# Mutations in a minibinder against Salinarimonas acylphosphatase

The starting design was a 66-residue minibinder that sat with its second and third helices against acylphosphatase from Salinarimonas. All structures and binding effects here were computed predictions, not measurements.

Target sequence: MTDAAVRIVVAGRVQGVGFRAFAAARGRELGLRGHARNRADGSVESVVAGSREAIEAYLVALRSGPPSASVANLSVEDVAPESVTERDFVTG

Starting design: SISEAIKILEKLKKEQPELRFHFSELISGLRNGKNKKFIIRYVKDIKDDVGNLSEEDLEYFYSQLQ

Backbone model:
């Protein structure tokens, strides 16, 4: 069984409110590898790999976000697990 | 010490109300024996995300967990 992987783009008031820190904490707790990074357009991009179950839990967490964030939209695209080269979860 | 680290997080929580969720989670984690490396990484990620936390407070915080 191979990992699954997704690219997620979160739009809304999501930069400067600890969103990446929140995402990384949740991803690490779920055993996901990957990253969360700010994009120039104000969104946060996260790419993660792991079990489909862990990815689904991660998406639920991101839709909520920390209370100071406002998630307006969350888009998800499957990507190749091999394209996720991180061995743990990083930000930046 | 853990109690000194919690005092710093309580101070930061009061100074930064928009981040209170994060600091409350960190305080609870320390009180419940959450892994110190996980706690330190979370604080570092917050600092990198927001950029305006007191460097002196953070250095003291880290020293109390090492």
């Amino acid at each position: 069984m191979t990992d699954a992987a997704v690219r997620i783009v979160v739009a809304g008031r999501v930069q400067g409110v600890g969103f990446r820190a929140f995402a990384a904490a949740r991803g690490r707790e779920l055993g996901l590898r990957g990253h969360a990074r700010n994009r120039a357009d104000g969104s946060v991009e996260s790419v993660v790999a792991g079990s489909r179950e862990a990815i689904e839990a991660y998406l639920v967490a991101l839709r909520s976000g920390p209370p100071s964030a406002s998630v307006a939209n969350l888009s998800v695209e499957d990507v190749a697990p091999e394209s996720v080269t991180e061995r743990d979860f990083v930000t930046g | 010490s853990i109690s000194e680290a919690i005092k710093i997080l309580e101070k930061l929580k009061k100074e930064q109300p928009e981040l209170r969720f994060h600091f409350s989670e960190l305080i609870s984690g320390l009180r419940n024996g959450k892994n110190k490396k996980f706690i330190i990484r979370y604080v570092k990620d917050i600092k990198d995300d927001v950029g305006n936390l007191s460097e002196e407070d953070l250095e003291y915080f880290y020293s109390q967990l090492q």

Binder helix 2 lay against target Gly18, Phe22, Pro66 and Pro67. Helix 3 ran along the target helix bearing Ala21, Ala25 and Arg28 and reached the loop preceding it.

(1) The first design had tyrosine in place of Asp49, a helix 3 residue that hydrogen-bonded to the backbone of target Val17 and Gly18 and formed a salt bridge with Arg20. When this mutation was applied, predicted binding fell sharply. No reliable pose emerged, perhaps because a bulky, neutral ring could not replace the carboxylate.

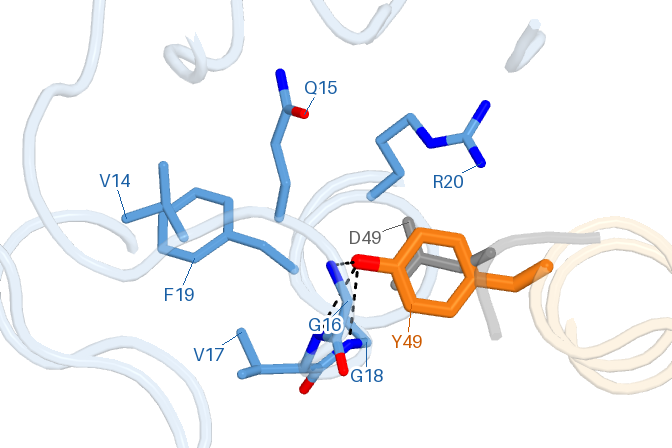
Tyrosine (orange) in place of binder Asp49 (gray), with target Val14 through Arg20 in blue. The close-ups each come from a single predicted structure, whose polar contacts are dashed; the text goes by what most predictions agree on, which may be fewer bonds.

(2) Tyrosine went in place of Val50, a binder loop residue that grazed target Gly16 and Gly18. The result was likely a poorer binder than the current lead. The ring only brushed Gly16, and binder Asp49 shifted its contacts, suggesting added bulk without useful packing.

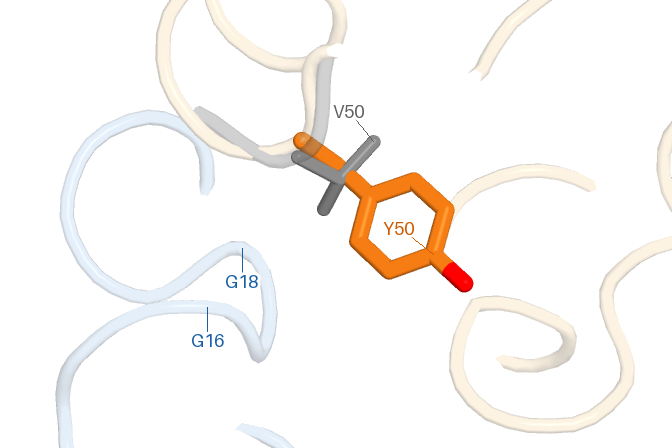
Tyrosine in place of binder Val50, with target Gly16 and Gly18.

(3) This design had arginine in place of Tyr42, which rested on target Ala21 and Ala25 from helix 3, and serine in place of Asp49, the partner of target Arg20. Against the current lead, the pair greatly lowered predicted affinity. The binder could not be placed reliably, and neither mutation could be blamed individually.

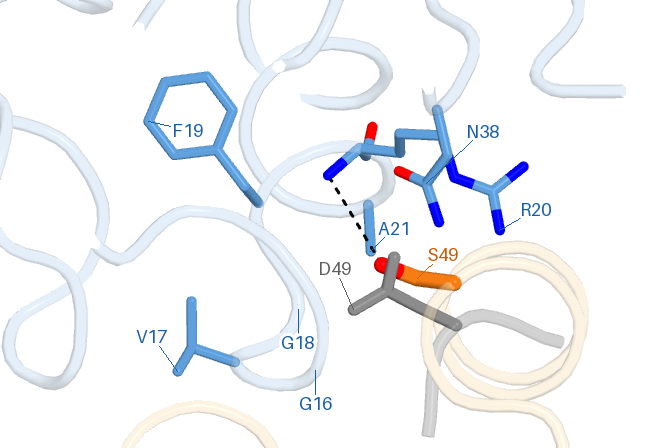
Serine in place of binder Asp49, with target Gly16 through Ala21 and Asn38.

(4) Next came tryptophan in place of Glu25, which paired with target Arg26 from helix 2, and phenylalanine in place of Tyr42, over the two target alanines. Together they hurt modelled binding. Phe42 kept both alanine contacts, and Trp25 lay against target Phe22, Ala25 and Arg26. The new packing may not have repaid the loss of the salt bridge or the tyrosine hydroxyl.

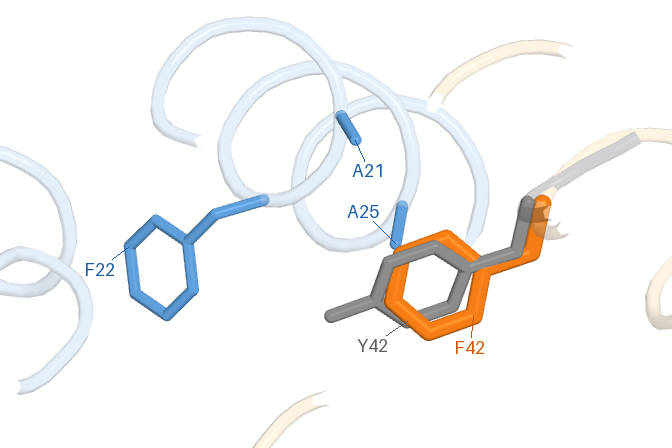
Phenylalanine in place of binder Tyr42, with target Ala21, Phe22 and Ala25.

(5) Alanine in place of Glu18, a loop residue whose backbone bonded to target Ser68, accompanied glutamine in place of Glu25, the partner of target Arg26. With these mutations, predicted binding suffered. The backbone bond survived, but Gln25 scarcely reached Arg26. Lost charge pairing was a plausible cause, though not an isolated one.

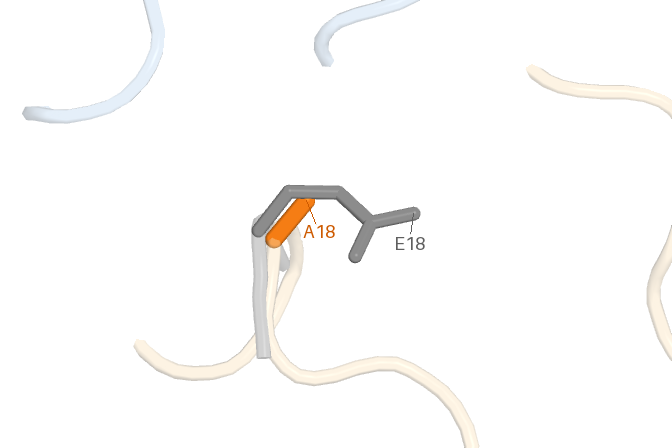
Alanine in place of binder Glu18, with no target residue near enough to draw.

(6) Leucine went in place of Ile46, a helix 3 residue in marginal contact with target Ala21. When it was introduced, predicted binding went up, and this design became the current lead. Leu46 settled against Ala21, while binder Asp49 exchanged its backbone bond to target Val17 for bonds to Gly16, Phe19 and Arg20. Moving the side-chain branch outward probably seated the helix better.

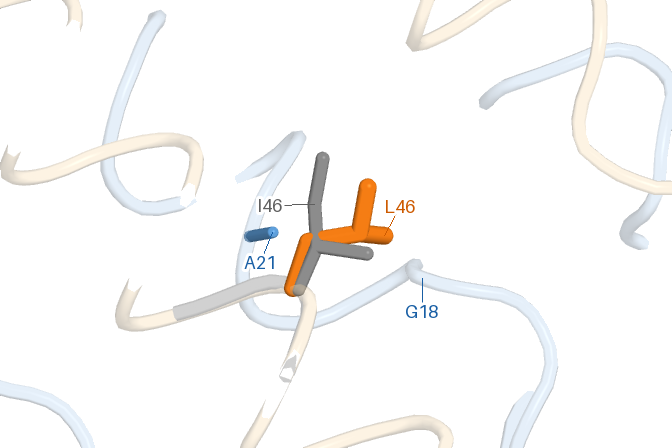
Leucine in place of binder Ile46, with target Gly18 and Ala21.

(7) This design added phenylalanine in place of His22 and glycine in place of Asn52. The histidine, on helix 2, had bonded to the backbone of target Val17 and touched Gly18 and Pro66; the loop asparagine had no lasting target contact. The result was likely a better binder, and both mutations joined Leu46 in the current lead. The new ring kept the Gly18 and Pro66 contacts and reached target Phe22, while Gly52 made no steady contact. Nonpolar packing may have helped, although the two effects were not separated.

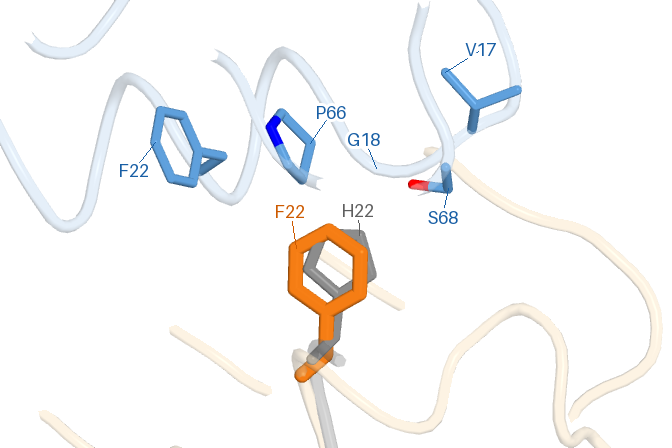
Phenylalanine in place of binder His22, with target Val17, Gly18, Phe22 and Pro66.

(8) Leucine was tried in place of Phe21, whose ring extended from helix 2 to target Phe22, Pro66 and Pro67. Relative to the current lead, it lowered computed affinity steeply. Leu21 retained only Pro67, suggesting that this patch needed the breadth of an aromatic ring.

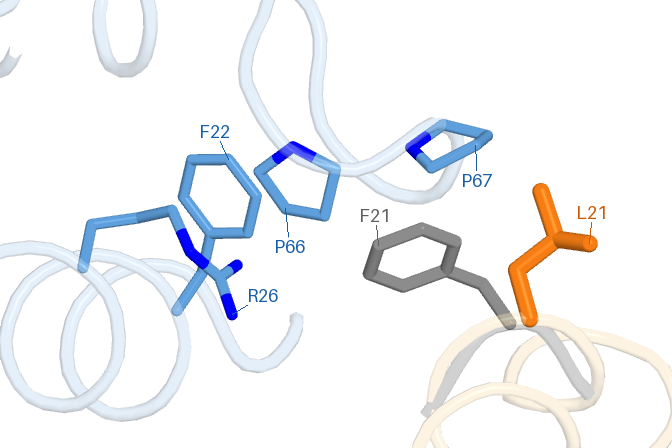
Leucine in place of binder Phe21, with target Phe22, Arg26, Pro66 and Pro67.

(9) The next mutation was asparagine in place of Asp48, a helix 3 residue that skimmed target Arg20. It left predicted binding essentially unchanged and was not kept. Asn48 bonded to Arg20 through its backbone, so the charge here appeared to matter little.

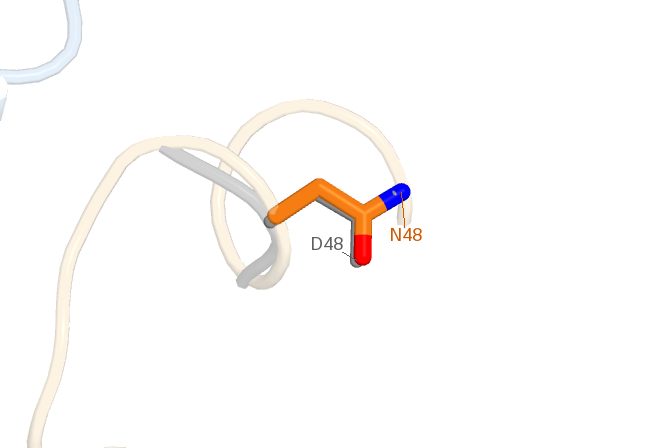
Asparagine in place of binder Asp48, with no target residue near enough to draw.

(10) Phenylalanine in place of Leu46, which rested on target Ala21, was combined with alanine in place of Asp48, at the edge of target Arg20. For this pair, modelled binding suffered badly. Phe46 touched target Gly18 and Ala21, Ala48 stayed peripheral, and binder Phe22 lost contact with target Phe22. The larger residue at 46 may have crowded the interface, though it was not tested alone.

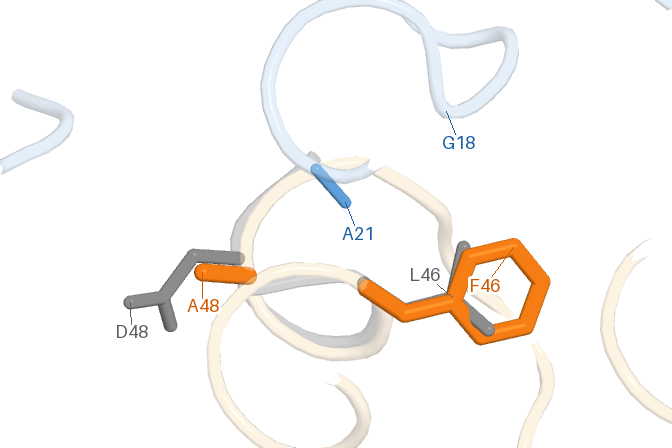
Phenylalanine and alanine in place of binder Leu46 and Asp48, with target Gly18 and Ala21.

(11) This design had glutamine in place of Tyr42, which covered target Ala21 and Ala25, and isoleucine in place of Leu46, which shared Ala21. When both were applied, predicted binding dropped steeply, with no dependable pose. Isoleucine undid the gain of design 6, and losing the ring probably added to the cost.

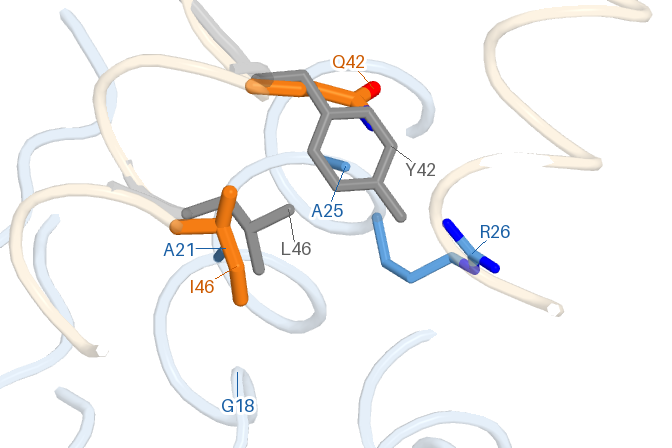
Glutamine and isoleucine in place of binder Tyr42 and Leu46, laid onto the earlier design's pose, with target Gly18, Ala21, Ala25 and Arg26.

(12) Alanine went in place of Asp45 and leucine in place of Val50. The aspartate, on helix 3, had touched target Ala21, paired with Arg28 and hydrogen-bonded to Thr91; the valine by now rested on target Val17. The result was likely a far poorer binder than the current lead. No trustworthy pose was obtained; removing the aspartate's polar bonds was a plausible cause, but leucine could also have contributed.

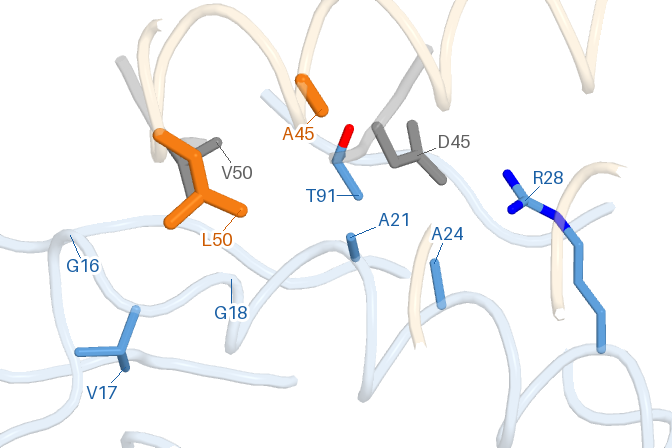
Alanine and leucine in place of binder Asp45 and Val50, with target Val17, Ala21, Arg28 and Thr91.

(13) Glutamine was tried in place of binder Phe22, which contacted target Gly18, Phe22 and Pro66. With the current lead as baseline, it lowered predicted affinity. Gln22 bonded to the backbone of target Val17 and Gly18, and binder Phe21 lost contact with target Pro66. Consistent with design 7, nonpolar packing seemed more valuable here than hydrogen bonding.

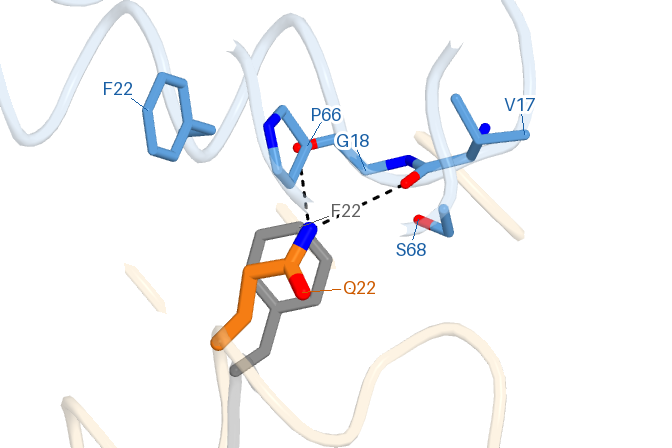
Glutamine in place of binder Phe22, with target Val17, Gly18, Phe22 and Pro66.

(14) Next was tyrosine in place of Phe21, the ring over target Phe22, Pro66 and Pro67. It made little difference to modelled binding, and the current lead stood. Tyr21 kept those contacts, supporting the inference that the aromatic ring was what mattered.

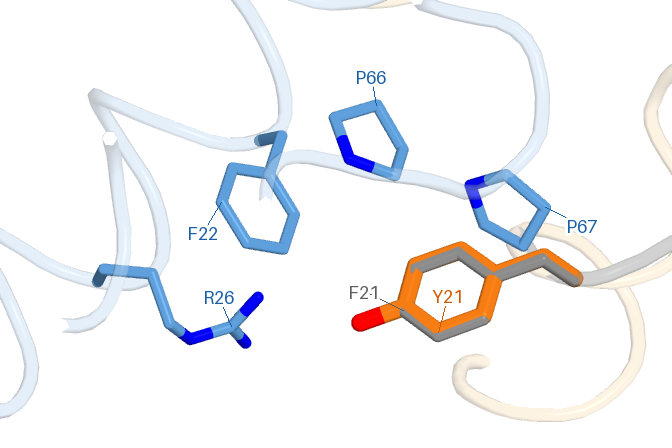
Tyrosine in place of binder Phe21, with target Phe22, Arg26, Pro66 and Pro67.

(15) Tryptophan went in place of Asp49, which now bonded to the backbone of target Gly16, Gly18, Phe19 and Arg20 and still held its salt bridge. With this mutation, predicted binding suffered severely, and no reliable pose remained. Backbone NH groups at the start of a helix suit a small anion, which may explain why tyrosine and the serine-containing design also fared poorly.

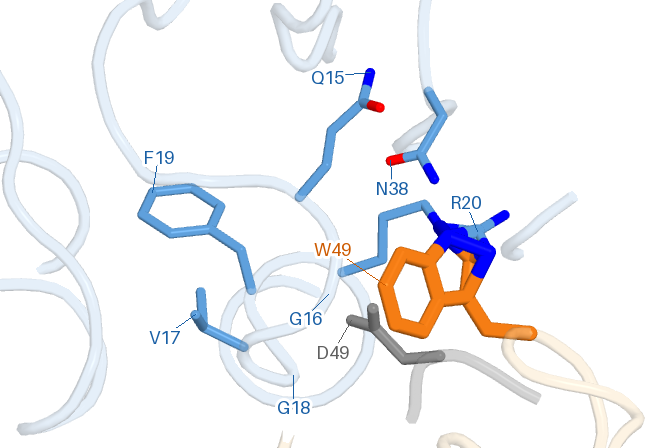
Tryptophan in place of binder Asp49, with target Gln15 through Arg20 and Asn38.

(16) This design had tyrosine in place of Glu25, the salt-bridge partner of target Arg26. When the mutation was applied, predicted binding went down. Tyr25 hydrogen-bonded to target Glu29 instead, and binder Phe22 parted from target Phe22. Together with designs 4 and 5, this suggested a preference for a negative charge beside Arg26.

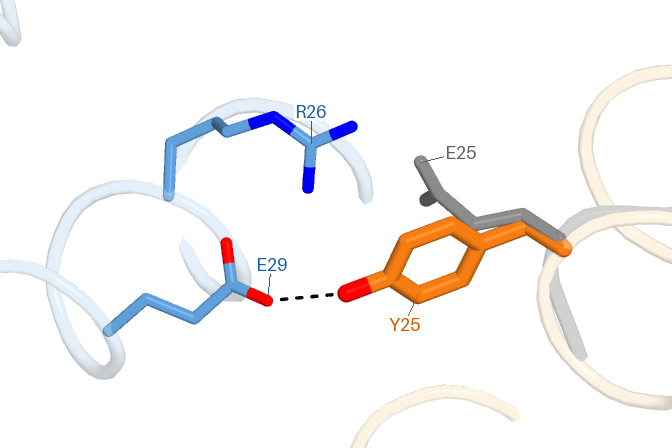
Tyrosine in place of binder Glu25, with target Arg26 and Glu29.

The best overall was design 7, with phenylalanine in place of His22, leucine in place of Ile46 and glycine in place of Asn52. It had a confidently modelled interface and was predicted to bind far better than the starting design.

Final design: SISEAIKILEKLKKEQPELRFFFSELISGLRNGKNKKFIIRYVKDLKDDVGGLSEEDLEYFYSQLQ

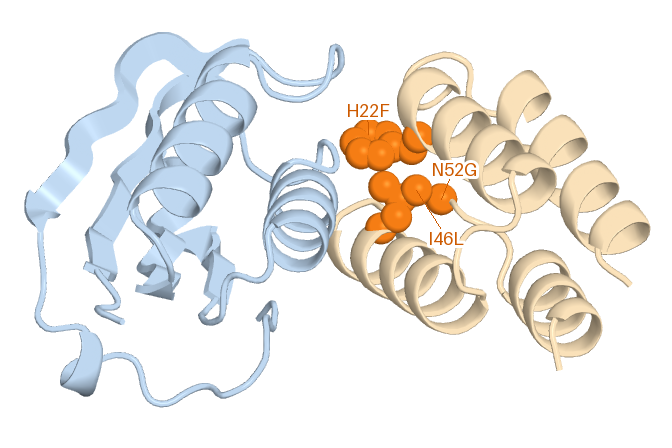
The final complex, with the target pale blue, the binder pale orange and side chains that differ from the start as orange spheres.

On binder helix 3, the predictions favored aspartate at 49, facing the target backbone from Gly16 to Arg20, and leucine at 46, against target Ala21. Paired mutations gave less direct support for tyrosine at 42, over the target alanines, and aspartate at 45, beside target Arg28 and Thr91. On helix 2, they favored phenylalanine or tyrosine at 21 and phenylalanine at 22, covering the patch around target Phe22 and Pro66, with glutamate at 25 opposite target Arg26. Binder position 48 tolerated asparagine. The predictions argued against bulky rings at 25, 49, 50 and probably 46, against leucine at 21 or glutamine at 22, and against removing the acids that paired with the target's arginines.